Design review of a minibinder against a Helotiales AA1-like domain-containing protein

The target is an AA1-like domain-containing protein from Helotiales, possibly a single domain of it.

Target sequence: MHSTGLFVLALSAISSALPTITPRNNCKNPSTFTVNGFTTFTPAEGNTEHPAAVFFTISDDRNLGRVSCSRTGDITSKDAATCSDETTVFKWTGGALTVGETYDSCPDLVTVQTFGDIQLSLNCYPSVPPMPNGYGTQCQTPTGQVSGLFSRSQF

Starting binder sequence: SPLTLDELFELFADAVANILRKYANSDDDDEDDEEELYKYLSTLFYMFFNMFEQYKKQYGGEEEQQ

A model of the two together, with the target as the first chain:
């Protein structure tokens, strides 16, 4: 069976990925994180139509992509909220953001949870557009991005 | 640096997708759950609208019209 067409197909299909068909897992522990677009809304007393909310995205120096984090209702709850990736969590105190990530640490792939805390300075303004938006306060970081360090770890 | 418009839309789309996923995974057909979803979506829309208004003020607050 000199059907080398299978072998040629395999060669032509994967030639572009020659040295990377099984990329060596370049294991990296996260050490820094970047928070993008951190925004909060706090309803004024008496506004029952618009619950409080917080949202942002986070990335770290592993460069594995952005994770979306959000919470509605009790945004200052002491319980951590889970982001779009279940290994990423956060808490917001109204002034400090704590982020946590669970990962398999290099080199032994031991599961570790690491945390970083960051105090945020926010620009706040009354919520405006034509709906009943004088019923709350919206806050954002002055820049679109804020960075911090993971400083605490647990096994 | 300030957020770009693309980053604003990504933030909003991600937040909406997260809340819709939680709602879709709930088998509760309680009317209160639908009302809460509406309230949460309404909040997210207003937050996005206010961010967009701040973006416009940053660029349009300079009344340099010819």
């Amino acid at each position: 069976m000199h059907s080398t067409g299978l072998f040629v197909l395999a060669l032509s299909a994967i030639s572009s990925a020659l040295p990377t068909i099984t990329p060596r897992n370049n294991c990296k522990n996260p050490s820094t994180f970047t928070v993008n677009g951190f925004t909060t809304f706090t309803p004024a007393e008496g506004n029952t139509e618009h619950p409080a909310a917080v949202f942002f995205t986070i990335s770290d120096d592993r460069n594995l992509g952005r994770v979306s984090c959000s919470r509605t209702g009790d945004i200052t709850s002491k319980d951590a909220a889970t982001c779009s990736d279940e290994t990423t969590v956060f808490k917001w105190t109204g002034g400090a953001l704590t982020v946590g990530e669970t990962y398999d640490s290099c080199p032994d792939l031991v599961t570790v949870q690491t945390f970083g805390d960051i105090q945020l300075s926010l620009n706040c303004y009354p919520s405006v557009p034509p709906m009943p938006n004088g019923y709350g306060t919206q806050c954002q970081t002055p820049t679109g991005q804020v960075s911090g360090l993971f400083s605490r770890s647990q096994f | 640096s300030p957020l770009t418009l693309d980053e604003l839309f990504e933030l909003f789309a991600d937040a909406v997708a997260n809340i819709l996923r939680k709602y879709a995974n709930s088998d509760d057909d309680d009317e209160d759950d639908e009302e809460e979803l509406y309230k949460y979506l309404s909040t997210l829309f207003y937050m996005f609208f206010n961010m967009f208004e701040q973006y416009k003020k940053q660029y349009g607050g300079e009344e340099e019209q010819q």

Every structure and outcome here is a computational prediction, not a measurement.

Design 1. Binder glutamine 54, in the second helix, packs against target Tyr125 and is changed to histidine. The predicted verdict is a loss relative to the starting binder. His54 still meets Tyr125, but binder Asn18 loses its hydrogen bond to target Ser68. The local contacts do not explain the decline.

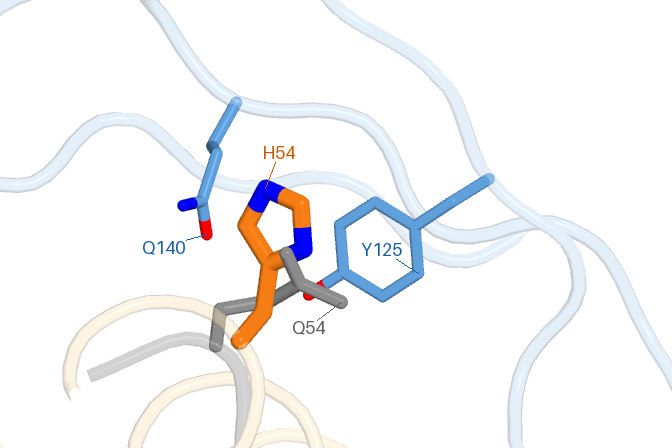
Glutamine 54 to histidine near target Tyr125 and Gln140, with the old side chain gray, the new one orange and target residues blue. Here and below, any dashes link polar atoms that lie close in one sampled model; the text counts only contacts that most of the models share.

Design 2. Binder tyrosine 40, a second-helix residue lying against target Pro51 and Thr72, becomes aspartate. Computationally, this binder compares favorably with the start and becomes the best design so far. Asp40 hydrogen-bonds to Thr72, as does binder Lys22, while binder Thr43 now packs on Pro51. A small hydrogen-bond acceptor probably suits the threonine hydroxyl and leaves room for neighbors to settle in.

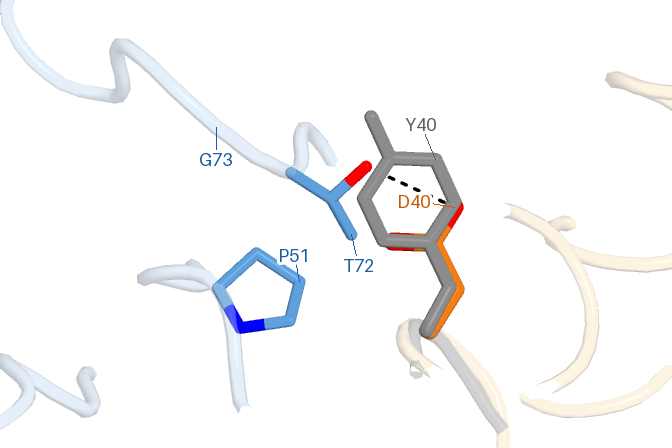
Tyrosine 40 to aspartate, with target Pro51, Thr72 and Gly73.

Design 3. Binder threonine 43 goes to alanine. The threonine, midway along the second helix, touches target Phe41 and Pro51 and hydrogen-bonds to the Pro51 backbone. The prediction is a large impairment, with no reliable placement of the binder. Alanine lacks both the hydroxyl and the branched shape, which suggests that this combined polar and nonpolar fit anchors the helix.

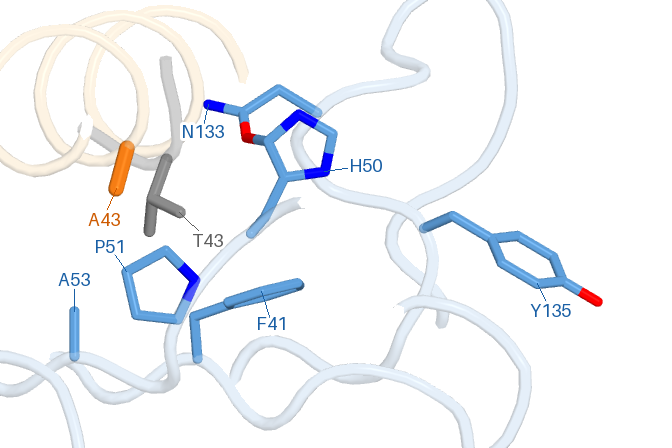
Threonine 43 to alanine among target Phe41, His50, Pro51 and Ala53.

Design 4. Two second-helix binder residues change: phenylalanine 49 to glutamate and methionine 51 to glycine. Phe49 rests on target Val128, and Met51 on target Thr39, Phe55 and Gln140. The computed verdict is a loss. Glu49 finds no lasting partner, and Gly51 only grazes target Gln138. Lost packing and glycine's tendency to loosen helices may both contribute, but the replacements cannot be separated.

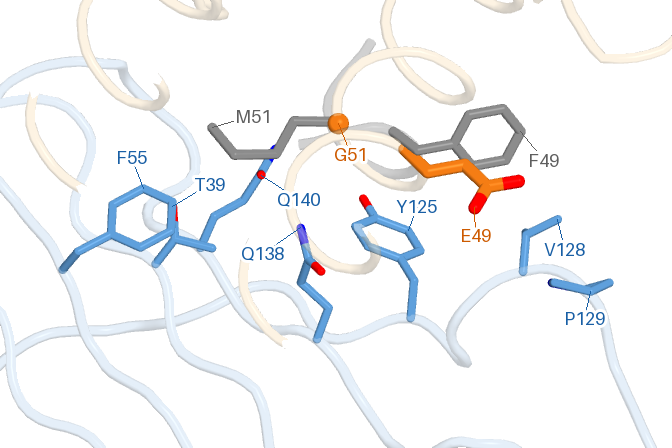
Methionine 51 to glycine and phenylalanine 49 to glutamate, with target Thr39, Phe55, Val128 and Gln140.

Design 5. The binder replacements are leucine 11 to histidine and tyrosine 46 to leucine. Leu11, in the first helix, contacts target Gly37 and Thr57; Tyr46, in the second, contacts target Pro129 and Tyr135. Modelled binding is comparable to the best design so far, which stays. His11 meets target Asn36 and Thr57, and Leu46 meets target Phe41, His50, Ser127 and Tyr135. Both seem to trade one workable set of contacts for another.

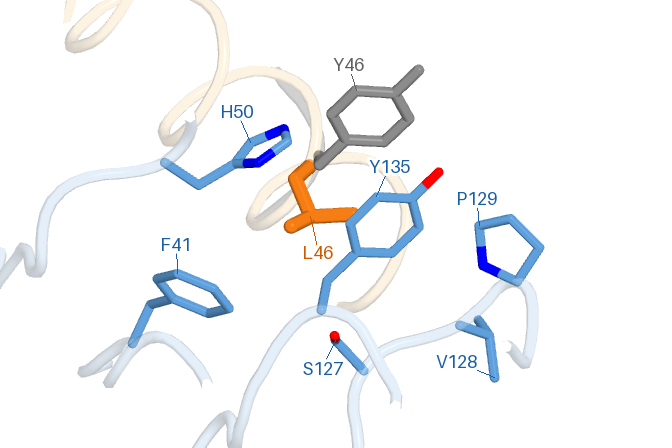
Tyrosine 46 to leucine, with target Phe41, His50, Ser127, Pro129 and Tyr135.

Design 6. Binder glutamate 10, whose salt bridge links the first helix to target Arg66, becomes histidine. The prediction is a wash, and the replacement is not kept. His10 hardly reaches Arg66, so the salt bridge appears dispensable, as charge pairs exposed to water often are.

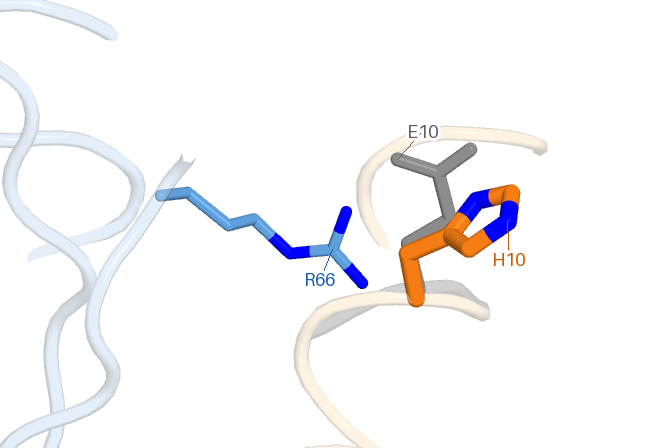
Glutamate 10 to histidine beside target Arg66.

Design 7. Binder asparagine 18 goes to histidine and tyrosine 46 to tryptophan. Asn18 hydrogen-bonds from the first helix to target Ser68 and Ser70, while Tyr46 lies on target Pro129 and Tyr135. The predicted verdict is a loss. His18 bonds to Ser70 and the target Ser84 backbone but no longer to Ser68. Trp46 spreads across target Phe41 and the loop from Ser127 to Tyr135. Binder Leu3 and Asp14 each lose a contact, so the larger rings may shift the binder despite touching more of the target.

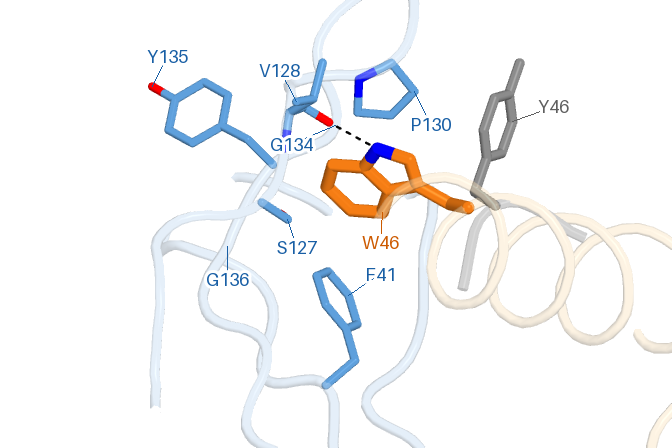
Tyrosine 46 to tryptophan, with target Phe41, Ser127, Val128, Pro130 and Tyr135.

Design 8. Binder arginine 21 changes to lysine and lysine 39 to leucine. Arg21, in the first helix, touches target Ser84; Lys39, early in the second, lies along target Glu49 and Pro51. Computationally, this binder fares far worse than the best design so far. Lys21 hydrogen-bonds to the Ser84 backbone, but Leu39 only brushes its two neighbors, and binder Asp14 loses contacts. Removing a positive charge beside Glu49 is a plausible cause, though the pair does not isolate it.

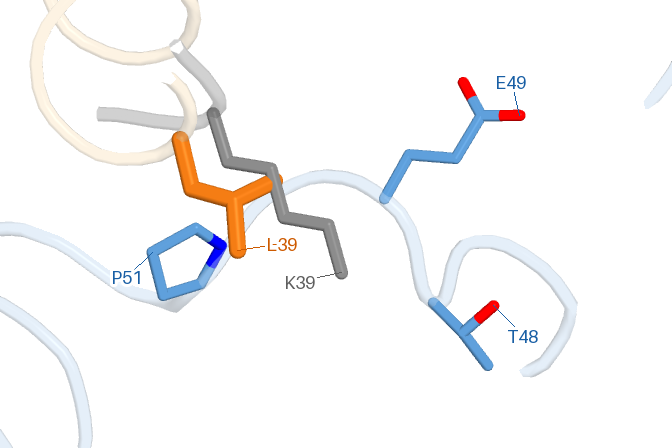
Lysine 39 to leucine, with target Thr48, Glu49 and Pro51.

Design 9. Binder lysine 39, which contacts target Glu49 and Pro51, goes to glutamate on its own. A large impairment is predicted. Glu39 keeps Pro51 but loses Glu49, whose like charge would repel it. Together with the leucine result, this suggests that the target loop prefers a long, positive side chain.

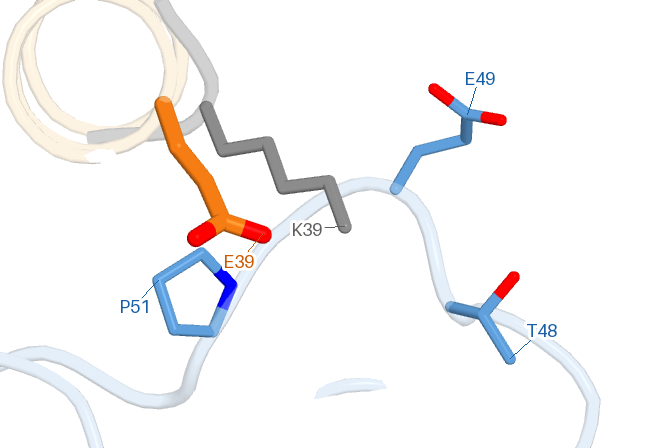
Lysine 39 to glutamate, with target Thr48, Glu49 and Pro51.

Design 10. Binder serine 1 becomes aspartate and tyrosine 46 becomes valine. Ser1 forms a backbone-to-backbone hydrogen bond with target Gly144, and Tyr46 packs on target Pro129 and Tyr135. The computed verdict is neutral, and neither is retained. Asp1 only skims target Gly144 and Gln145, while Val46 keeps just Tyr135. The terminal bond seems expendable, and position 46 apparently manages with a smaller nonpolar group.

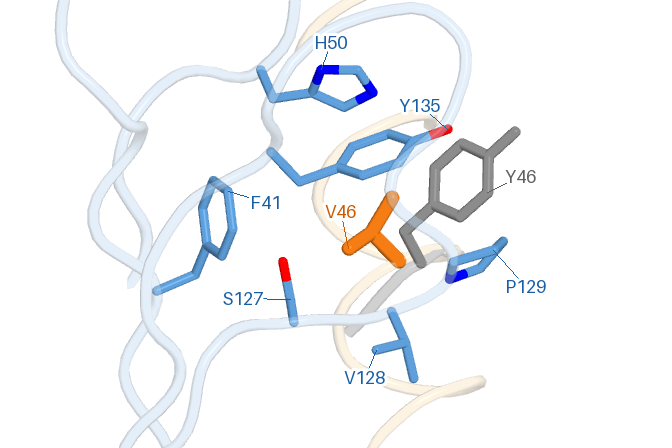
Tyrosine 46 to valine, with target Phe41, Pro129 and Tyr135.

Design 11. Binder leucine 3 goes to glutamate and tyrosine 46 to tryptophan. Leu3, in the N-terminal loop, sits against target Gly37 and Gly144; Tyr46 sits against target Pro129 and Tyr135. Modelled binding is far poorer than in the best design so far. Trp46 keeps both partners, but Glu3 has no stable contact and binder Ser1 loses its bond to Gly144. A carboxylate probably cannot cover the flat glycine surfaces as leucine does, although tryptophan may share the cost.

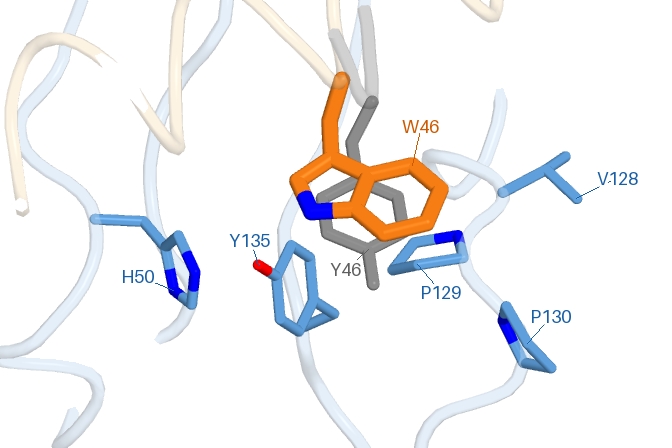
Tyrosine 46 to tryptophan, with target His50, Val128, Pro129 and Tyr135.

Design 12. Binder aspartate 40, hydrogen-bonded to target Thr72, becomes tryptophan, and phenylalanine 49, resting on target Val128, becomes lysine. The prediction is a large impairment. Trp40 lies across target Ser70, Arg71 and Thr72, while Lys49 scarcely meets Val128. Both binder position 40 and binder Lys22 lose their hydrogen bonds to Thr72. A bulky ring disrupting this polar cluster would fit the earlier tyrosine comparison, but Lys49 may also matter.

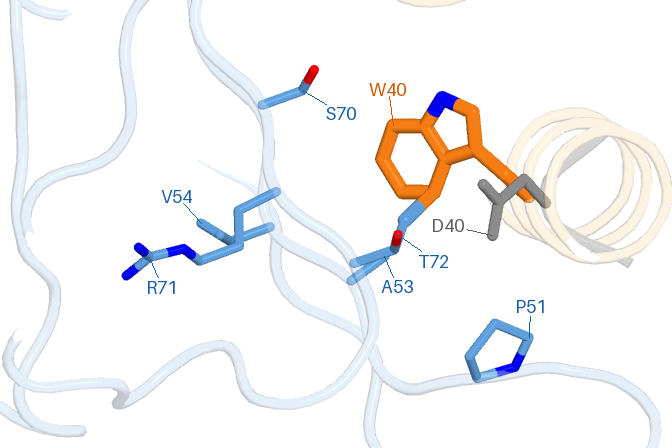
Aspartate 40 to tryptophan, with target Pro51, Ser70, Arg71 and Thr72.

Design 13. Binder methionine 47 changes to glutamine and phenylalanine 49 to methionine. Met47 reaches from the second helix to target Thr39, Thr40, Phe41, Ala53, Phe55 and Gln138, while Phe49 touches only target Val128. The predicted verdict is a heavy loss, and no dependable bound arrangement emerges. Burying a polar amide between two phenylalanines is the likelier problem, though it is not tested alone.

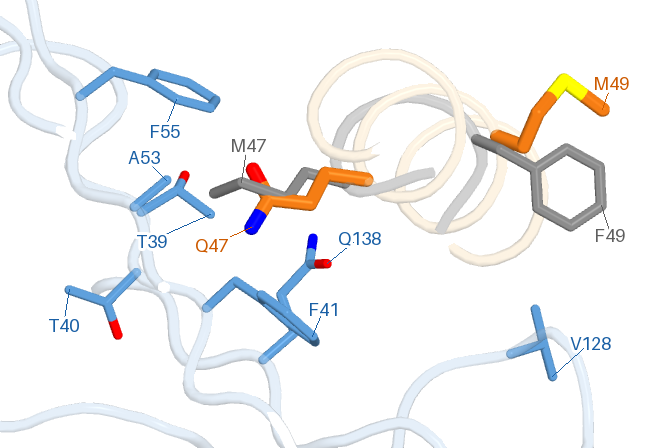
Methionine 47 to glutamine and phenylalanine 49 to methionine, laid onto the earlier design's pose near target Phe41, Phe55, Val128 and Gln138.

Design 14. The binder takes aspartate 40 to asparagine and asparagine 50 to methionine. Asp40 bonds to target Thr72. Asn50, in the second helix, touches target Tyr125 and Ser127 and hydrogen-bonds to the target Val128 backbone. Computationally, this binder falls far behind the best design so far and cannot be placed with confidence. Position 40 loses its charge and position 50 its hydrogen-bonding amide, and either could be responsible.

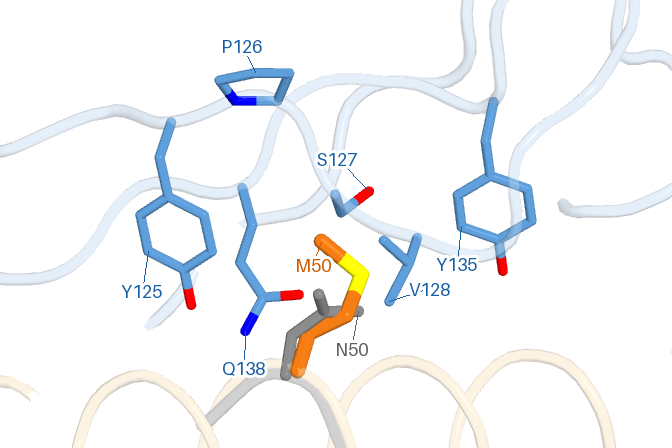
Asparagine 50 to methionine, laid onto the earlier design's pose near target Tyr125, Ser127, Val128 and Gln138.

Design 15. Binder lysine 39 goes to tyrosine and phenylalanine 48 to leucine. Lys39 contacts target Glu49 and Pro51, whereas Phe48, also in the second helix, has no regular target partner. A large impairment is expected. Tyr39 holds only Pro51, and Leu48 likewise finds no partner. Losing the positive charge near Glu49 again fits, though Leu48 could also disturb the binder's own packing.

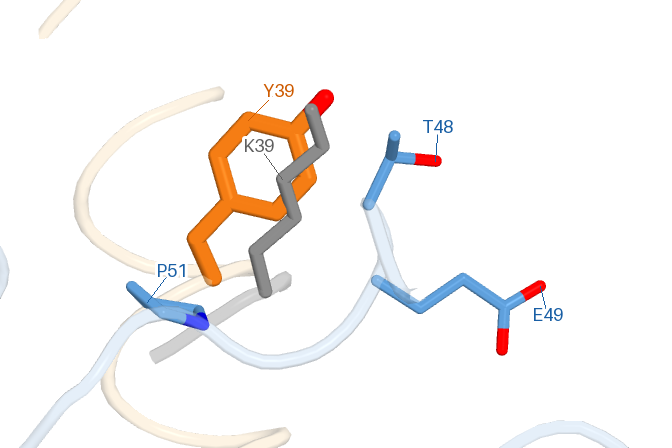
Lysine 39 to tyrosine, with target Thr48, Glu49 and Pro51.

Design 16. Binder phenylalanine 49 becomes histidine and methionine 51 becomes arginine. Phe49 packs on target Val128, and Met51 on target Thr39, Phe55 and Gln140. The computed verdict is a gain, and both join Asp40 in the best design so far. His49 has little contact with Val128, while Arg51 hydrogen-bonds to Thr39 and still lies against Gln140. Arginine keeps the reach that glycine lacked and adds a polar tip, which may suit these polar neighbors, but the credit belongs to the pair.

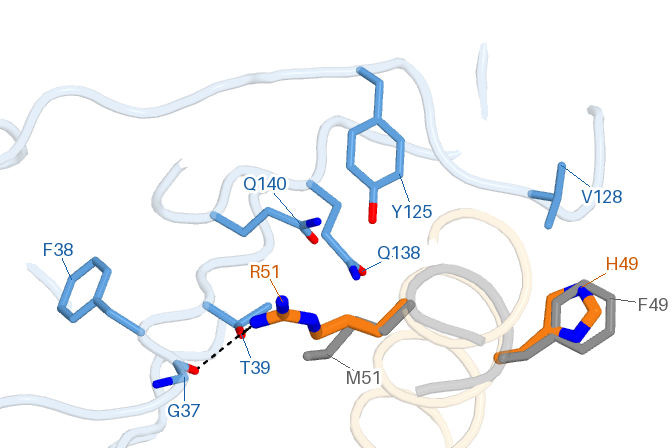
Methionine 51 to arginine and phenylalanine 49 to histidine, with target Thr39, Val128 and Gln140.

Design 17. Binder glutamate 10, now packing against target Arg66, is shortened to aspartate. Modelled binding is comparable to the best design so far, so glutamate remains. Asp10 forms a salt bridge with Arg66. As with histidine, the result suggests that this charge pair matters little.

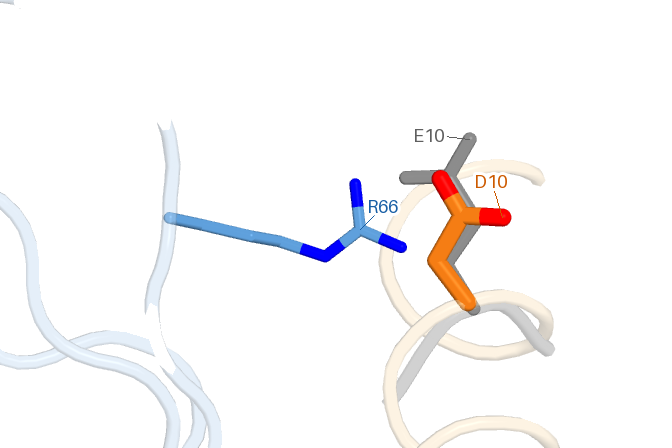
Glutamate 10 to aspartate beside target Arg66.

Design 18. Binder aspartate 40, which touches and hydrogen-bonds to target Thr72, is lengthened to glutamate. This is a predicted wash, and aspartate stays. Glu40 preserves both interactions, although binder Thr43 loses its packing on target Pro51. The carboxylate seems to matter more than its exact reach.

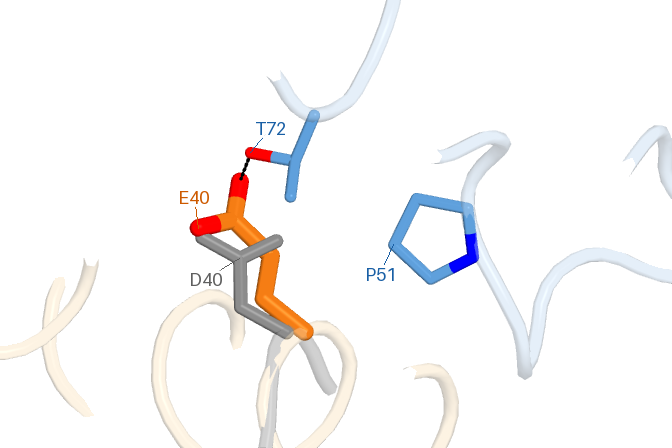
Aspartate 40 to glutamate, with target Pro51 and Thr72.

Design 19. Binder leucine 44 goes to alanine and methionine 47 to valine, both in the second helix. Leu44 only grazes target Ala53, while Met47 covers the patch around target Phe41 and Phe55 and makes a backbone hydrogen bond to target Gln138. The predicted verdict is a gain, and both are kept. Ala44 lightly touches Phe55, and Val47 retains both phenylalanines and the Gln138 bond. Binder Tyr46 gives up target His50 but gains Phe41 and hydrogen bonds to target Ser127. The two smaller nonpolar residues may together let the helix seat more closely.

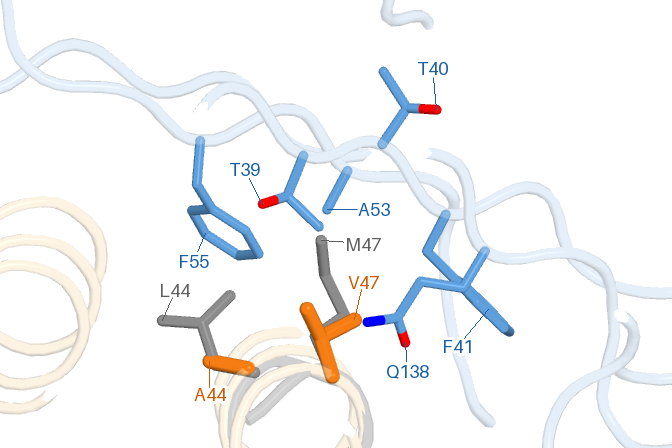
Methionine 47 to valine and leucine 44 to alanine, with target Phe41, Ala53, Phe55 and Gln138.

Design 19 is the best overall, with a confidently modelled interface and predicted binding far better than the start. It carries Asp40, Ala44, Val47, His49 and Arg51.

Final binder sequence: SPLTLDELFELFADAVANILRKYANSDDDDEDDEEELYKDLSTAFYVFHNRFEQYKKQYGGEEEQQ

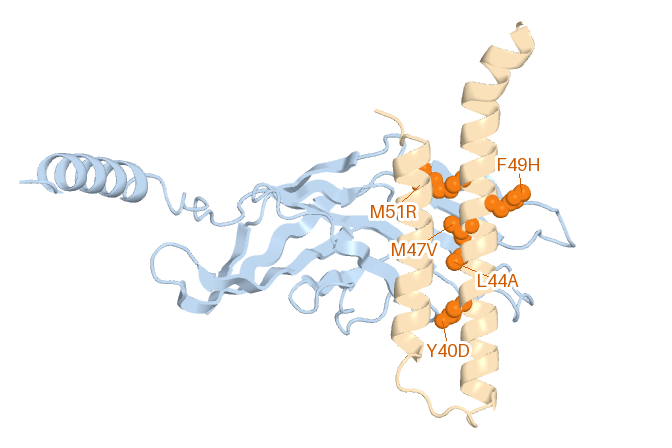
The final complex, with the target pale blue, the binder pale orange and side chains that differ from the start as orange spheres.

The predictions favor a binder whose second helix covers target Phe41 and Phe55 with nonpolar side chains and makes polar contacts around them. The clearest preferences, each from a single replacement, are binder Thr43 against the target Pro51 backbone, binder Lys39 beside target Glu49, and aspartate or glutamate at binder position 40 facing target Thr72. Paired replacements support compact nonpolar residues at binder positions 44 and 47, and Arg51 reaching target Thr39, accompanied by His49. Binder Leu3, Asn18, Asn50 and Gln54 are worth keeping, although only the last is tested alone. Binder position 10 is permissive, and position 46 appears to accept leucine or valine, though its tyrosine makes extensive contacts in the final model.

The predictions disfavor alanine at binder position 43 and a negative charge at 39. With less certainty, they also argue against neutral residues at 39, bulky rings at 40, tryptophan at 46, a polar amide at 47, glycine at 51 and glutamate at 3.